# Side-chain swaps in a minibinder against a plasmid stabilization protein

Target, a plasmid stabilization protein from Pseudomonadota: MFELRWTNEAERDLESILAYYLDQGGSRVAEAVCARIMAHVGSLALFPERCRPGRVPGTKEYVIHRLPYIAVVEIGEESVSILNLIHSARRYPPG

Starting minibinder, 63 residues: FYFYNKKDFYIFFLKPLFKVLKKKGKSKKDAIKILKDFVESLAEDDGFDPEFAEELLEFLKKL

The target site is a hydrophobic surface formed by strand residues Leu4 and Trp6 and helix residues including Leu14, Leu18, Cys34, Ile37 and Met38. Acidic Glu11, Glu15, Asp23 and Glu31 border it. The binder covers it with its first two helices.

All structures and changes in binding are computed predictions, unconfirmed by measurement. Each trial modifies the template, the best design so far.

## Trial 1

The swaps p.Phe3Ser, p.Tyr10Pro and p.Phe13Ile fall in binder helix 1. Phe3 grazes target Leu4, Tyr10 rests on Met38, and Phe13 sits among Trp6, Leu14, Cys34, Ile37 and Met38. The result is a large predicted loss, with no reliable bound arrangement. Proline may disrupt the helix, though its effect is not isolated.

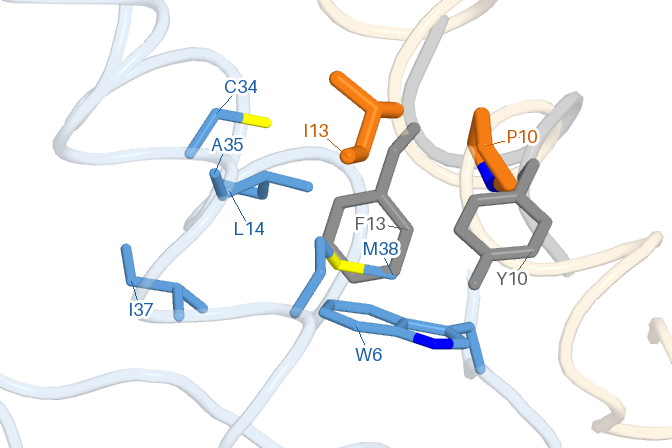
The swaps p.Phe13Ile and p.Tyr10Pro near target Trp6, Leu14 and Met38, with old side chains gray, new ones orange and target residues blue. Throughout, dashed lines are the polar contacts of just the one model drawn; the text goes by what most predictions agree on, which may be fewer bonds.

## Trial 2

Alone, p.Phe13Glu replaces the ring lying between target Trp6, Leu14 and Met38. A large predicted loss follows, and the binder cannot be placed with confidence. Burying a carboxylate among hydrophobic residues is probably too costly.

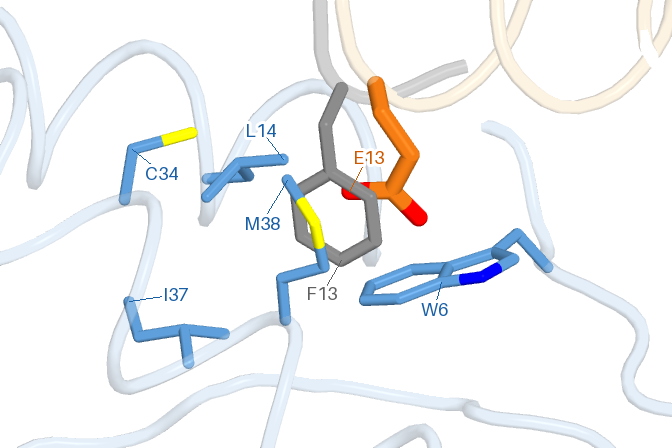
The swap p.Phe13Glu, overlaid on the earlier pose, near target Trp6, Leu14 and Met38.

## Trial 3

In helix 1, p.Tyr2Glu changes a residue that only brushes target Met1. Predicted binding is about the same, and the template stays. Glu2 also brushes Met1. Binder Phe12 gains contacts along the target strand while Phe9 and Tyr10 lose some of theirs, perhaps an even trade.

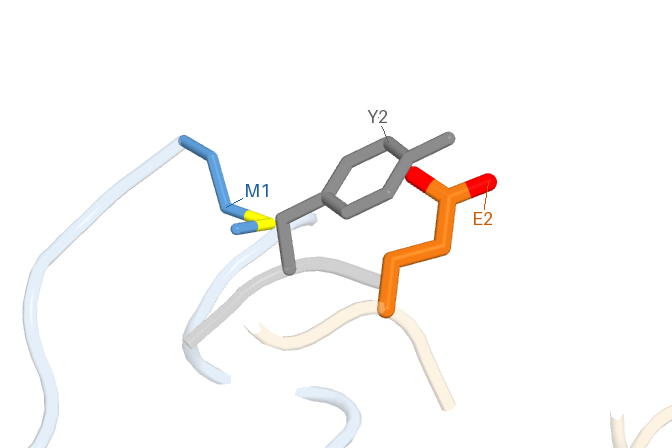
The swap p.Tyr2Glu beside target Met1.

## Trial 4

Here p.Phe13Ala removes the ring from the target's hydrophobic centre, and p.Pro16Ser replaces a proline resting on target Leu14. The prediction is essentially unchanged, so neither is kept. Ala13 reaches only Met38, and Ser16 skims Leu14, Glu15 and Leu18. Removing a mid-helix proline may offset the lost packing.

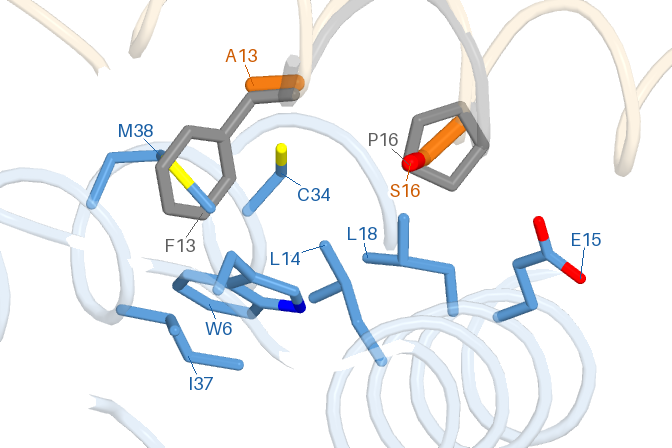
The swaps p.Phe13Ala and p.Pro16Ser near target Leu14, Glu15 and Met38.

## Trial 5

This trial pairs p.Phe3Arg, at a light contact with target Leu4, with p.Leu17Asp, where helix 1 meets target Leu18. The predicted loss is large, leaving no dependable pose. Aspartate facing a leucine is a plausible cause, but the arginine may contribute.

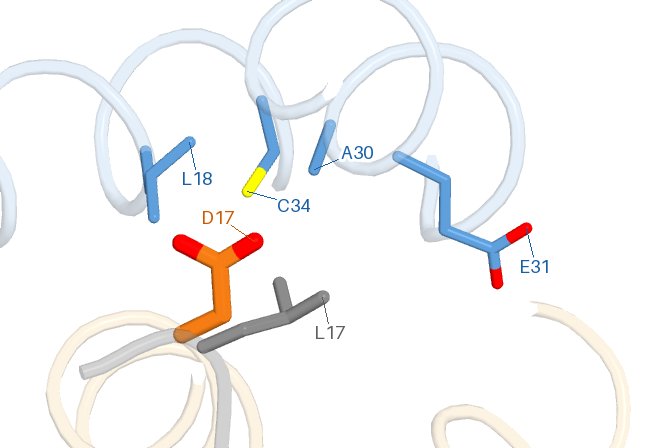
The swap p.Leu17Asp, overlaid on the earlier pose, near target Leu18, Glu31 and Cys34.

## Trial 6

The swaps are p.Tyr4Lys and p.Leu17Phe, whose old side chains lie against target Glu3 and Leu18, respectively. They bring a predicted gain and enter the template. Lys4 hardly reaches Glu3, while Phe17 keeps Leu18 and adds Ala30, Glu31 and Cys34. Binder Phe1 also gains a backbone hydrogen bond to target Trp6. The larger ring at 17 likely fills space between the target helices, although neither swap is tested alone.

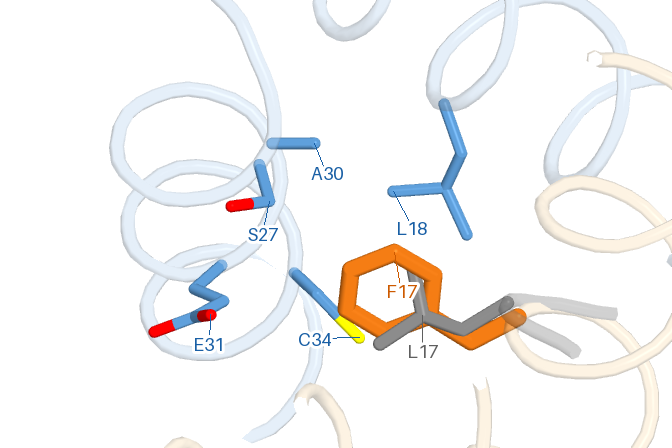
The swap p.Leu17Phe among target Leu18, Ala30, Glu31 and Cys34.

## Trial 7

In helix 1, p.Lys6Leu changes a residue with no lasting target contact; in helix 2, p.Ile34Met changes one touching target Ser27. Together they give a large predicted loss and no trustworthy pose. The sparse original contacts do not explain it.

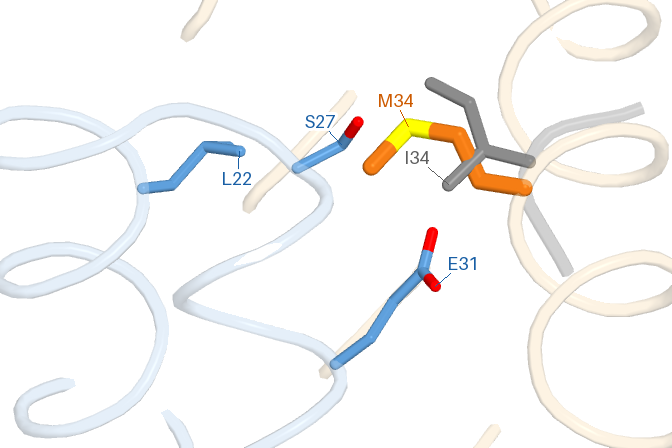
The swap p.Ile34Met, overlaid on the earlier pose, near target Leu22, Ser27 and Glu31.

## Trial 8

Next come p.Phe3Ser and p.Leu42Met. In this template Phe3 touches target Leu4 and Trp6 and forms a backbone hydrogen bond with Leu4, while Leu42 in helix 2 meets Ala35 and Met38. A predicted gain makes this the template. Ser3 keeps only the hydrogen bond, which needs no ring, and Met42 keeps only Met38. The reduced contacts do not account for the improvement.

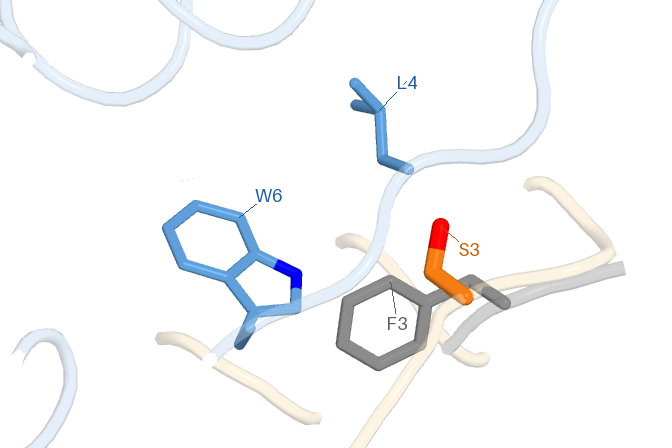
The swap p.Phe3Ser beside target Leu4 and Trp6.

## Trial 9

With p.Phe13Met and p.Ile34Met, methionines replace the central ring and the side chain on target Ser27. The outcome is a large predicted loss. Met13 loses target Cys34, Met34 still meets Ser27, and the binder shifts. Flexible chains may hold the pose less well; p.Ile34Met is also suspect because trial 7 shares it.

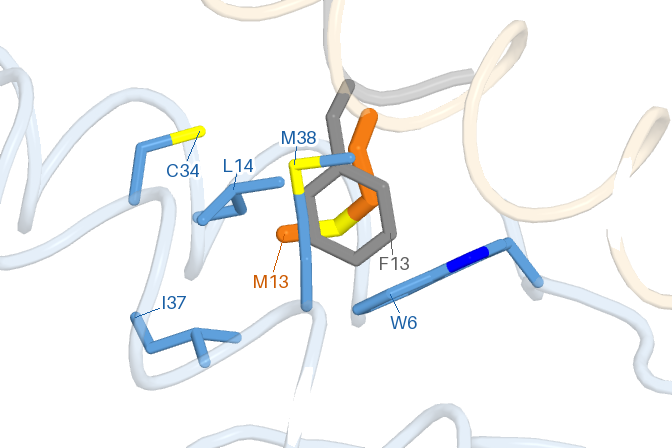
The swap p.Phe13Met among target Trp6, Cys34 and Met38.

## Trial 10

This trial combines p.Phe9Tyr, p.Phe17Val and p.Phe38Leu. Phe9 covers target Leu4, Trp6, Met38 and Gly42; Phe17 bridges Leu18 and Cys34; Phe38 in helix 2 lies along Glu31, Cys34, Ala35 and Met38. A large loss is predicted, with no convincing complex. Smaller side chains at 17 and 38 may leave gaps, and the hydroxyl at 9 may suit its nonpolar surroundings poorly.

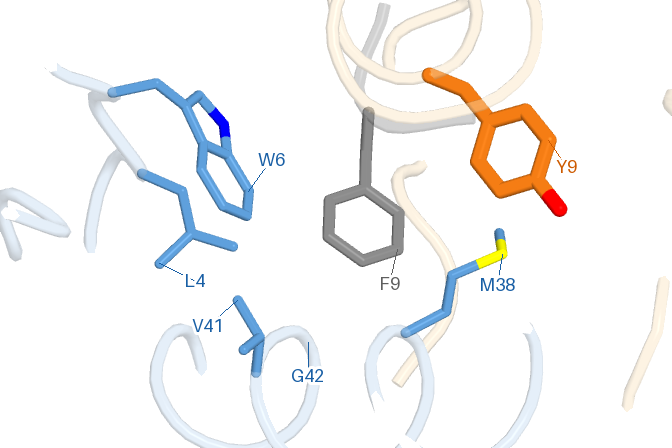
The swap p.Phe9Tyr, overlaid on the earlier pose, near target Leu4, Met38 and Gly42.

## Trial 11

The swaps are p.Phe12Tyr, p.Lys19Met and p.Ile34Val. Phe12 touches target Trp6 and Glu11, Lys19 forms a salt bridge with Glu15, and Ile34 meets Ser27. They produce a large predicted loss and an uncertain pose. Removing the charge opposite Glu15 could matter, but the effects cannot be separated.

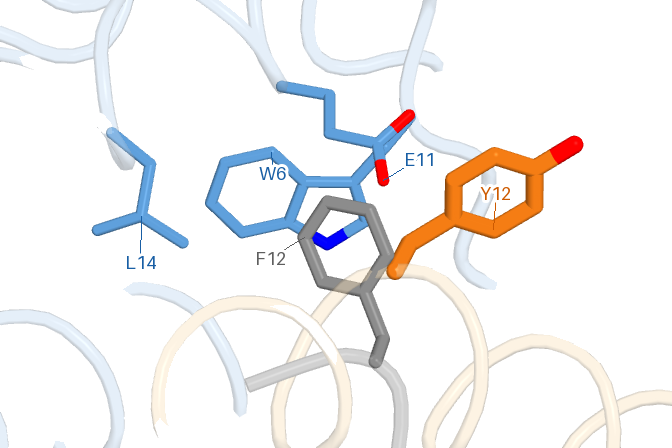
The swap p.Phe12Tyr near target Trp6, Glu11 and Leu14.

## Trial 12

By itself, p.Tyr2Lys replaces a ring now lying against target Glu3 and Arg5. Predicted binding holds level, and the template is retained. Lys2 still touches Arg5 despite their like charges, suggesting a tolerant edge position.

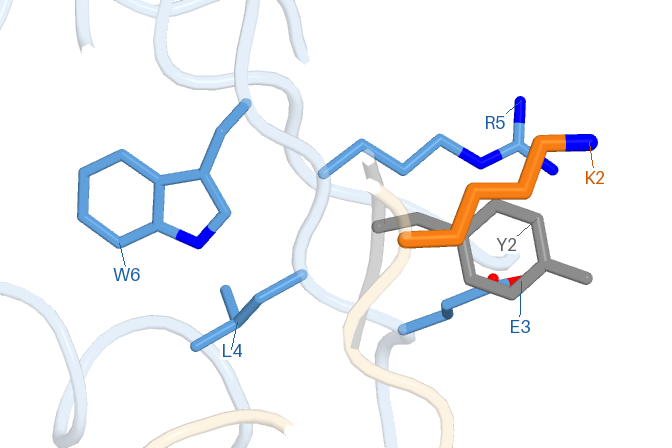
The swap p.Tyr2Lys near target Glu3 and Arg5.

## Trial 13

The single swap p.Pro16Val changes the helix 1 residue over target Leu14 and Glu15. It yields a predicted gain and joins the template. Val16 keeps both contacts and adds Glu11, while binder Phe9 reaches target Val41. Valine probably helps by supplying nonpolar bulk along with the backbone NH that proline lacks.

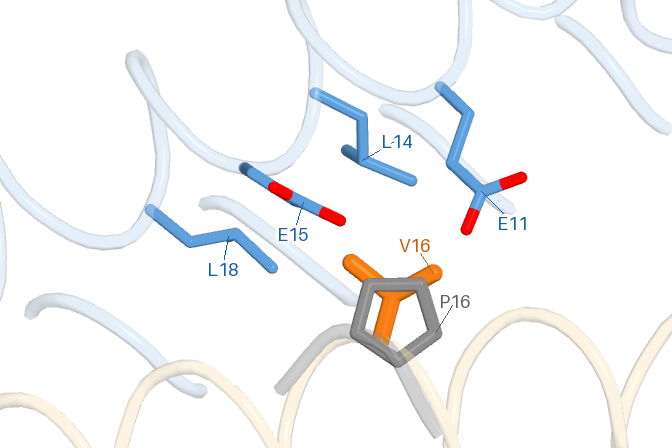
The swap p.Pro16Val near target Glu11, Leu14 and Glu15.

## Trial 14

Now p.Tyr2Lys accompanies p.Lys4Phe. Tyr2 touches target Arg5 and hydrogen bonds to Glu3, whereas Lys4 has no stable partner. The pair gives a predicted loss. Yet Lys2 forms a salt bridge with Glu11, Phe4 leans on Trp6, and both make backbone hydrogen bonds to the target strand. These contacts leave the loss unexplained, though the neutral trial 12 points toward Phe4 or the combination.

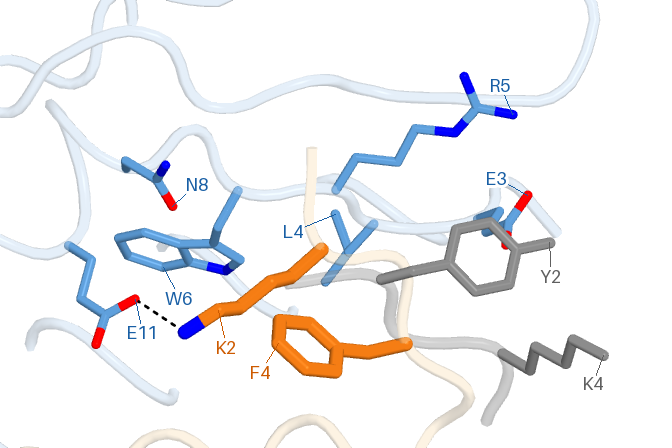
The swaps p.Tyr2Lys and p.Lys4Phe near target Leu4, Trp6 and Glu11.

## Trial 15

This trial joins p.Phe1Met, p.Tyr2Lys and p.Asp46Phe. Phe1, in the terminal loop, touches and hydrogen bonds to target Trp6; Tyr2 meets Glu3 and Arg5; Asp46 in helix 2 has no persistent contact. A gain is predicted, and all three pass into the template. Binder Met1 and Lys2 disengage, while Phe46 settles on target Ala35 and Met38. Extended hydrophobic coverage is a likely reason, although Phe46 is not tested alone.

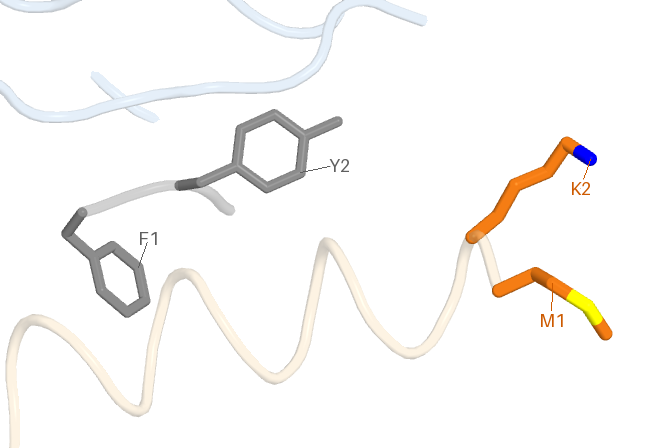
The swaps p.Tyr2Lys and p.Phe1Met, with the old binder overlaid on the new pose and no target residue near enough to draw.

## Trial 16

In helix 1, p.Lys23Arg changes a residue grazing target Glu15; in helix 2, p.Ser41Glu changes one without a regular target partner. There is no clear predicted change, and neither is adopted. Arg23 forms a salt bridge with Glu15, but Glu41 approaches target Glu31, so attraction and repulsion may cancel.

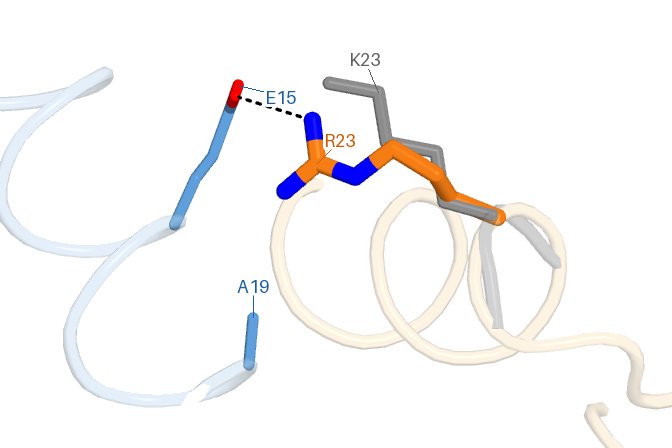
The swap p.Lys23Arg near target Glu15 and Ala19.

## Trial 17

Here p.Lys4Phe alters a residue largely free of the target, and p.Phe13Met replaces the central ring. A predicted loss results. Phe4 meets target Trp6 and hydrogen bonds to the Leu4 backbone, while Met13 loses Trp6 and Cys34. Poorer central packing may contribute, but both swaps appear in earlier losses.

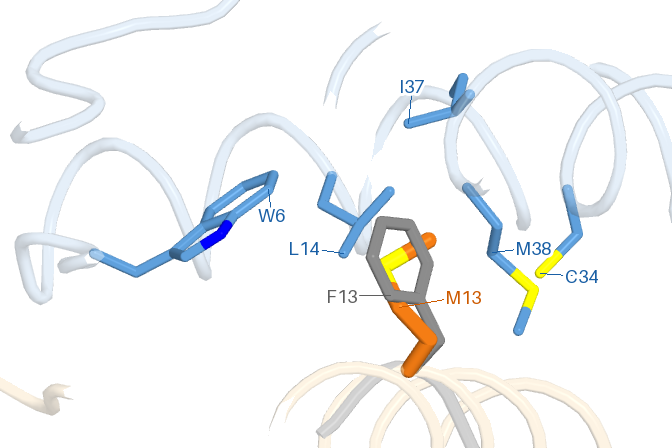
The swap p.Phe13Met near target Trp6, Leu14 and Cys34.

## Trial 18

The swaps p.Phe12Leu and p.Ile34Leu replace a ring spanning target Trp6, Glu11 and Leu14 and a side chain on Ser27. The prediction is a loss. Leu12 retains only Trp6, while Leu34 adds Glu31. Reduced coverage at 12 may be responsible, or the altered branching at 34.

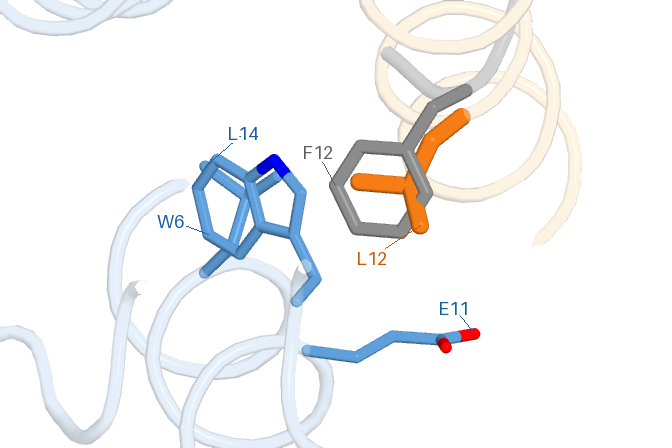
The swap p.Phe12Leu near target Trp6, Glu11 and Leu14.

## Trial 19

Alone, p.Phe38Tyr adds a hydroxyl to the ring against target Glu31, Cys34, Ala35 and Met38. It brings a predicted loss. Tyr38 keeps those contacts and hydrogen bonds to the Ala35 backbone, but that bond may not repay the cost of taking the hydroxyl out of water.

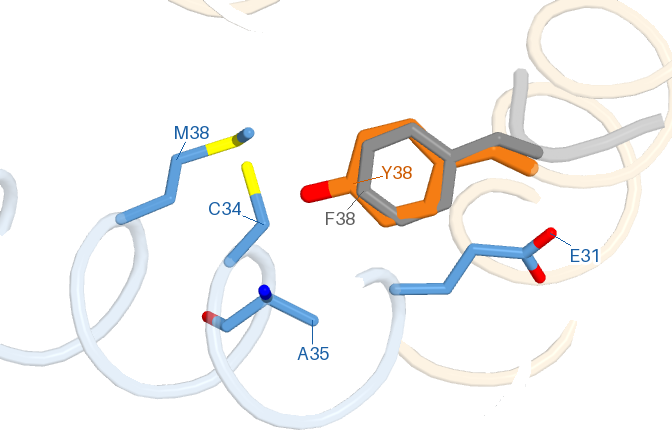
The swap p.Phe38Tyr near target Glu31, Cys34, Ala35 and Met38.

## What the predictions favor

The best design comes from trial 15 and shows a large predicted gain over the start. It carries p.Phe1Met, p.Tyr2Lys, p.Phe3Ser, p.Tyr4Lys, p.Pro16Val, p.Leu17Phe, p.Leu42Met and p.Asp46Phe.

Final sequence: MKSKNKKDFYIFFLKVFFKVLKKKGKSKKDAIKILKDFVESMAEDFGFDPEFAEELLEFLKKL

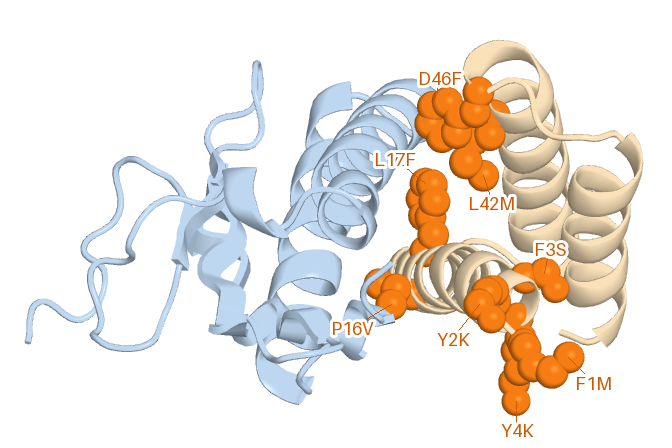
The final complex, with the target pale blue, the binder pale orange and side chains that differ from the start as orange spheres.

The predictions favor a broad hydrophobic face. Binder Phe9, Phe12, Phe13 and Phe17 cover the target around Trp6, Leu14, Leu18 and Cys34, while Phe38, Met42 and Phe46 gather on target Met38. At the rim, binder Lys19 pairs with target Glu11 and Glu15, and Lys24 with Asp23. Single swaps give the clearest preferences: valine over proline at 16, phenylalanine over tyrosine at 38, and phenylalanine over glutamate at 13, although Ala13 is tolerated alongside Ser16.

Combined swaps argue more tentatively against proline at 10, methionine at 13, aspartate at 17, phenylalanine at 4, shrinking the rings at 12, 17 and 38, and replacing Ile34. The binder's first few residues need not grip the target, and an extra hydrogen bond or salt bridge does not ensure a predicted gain.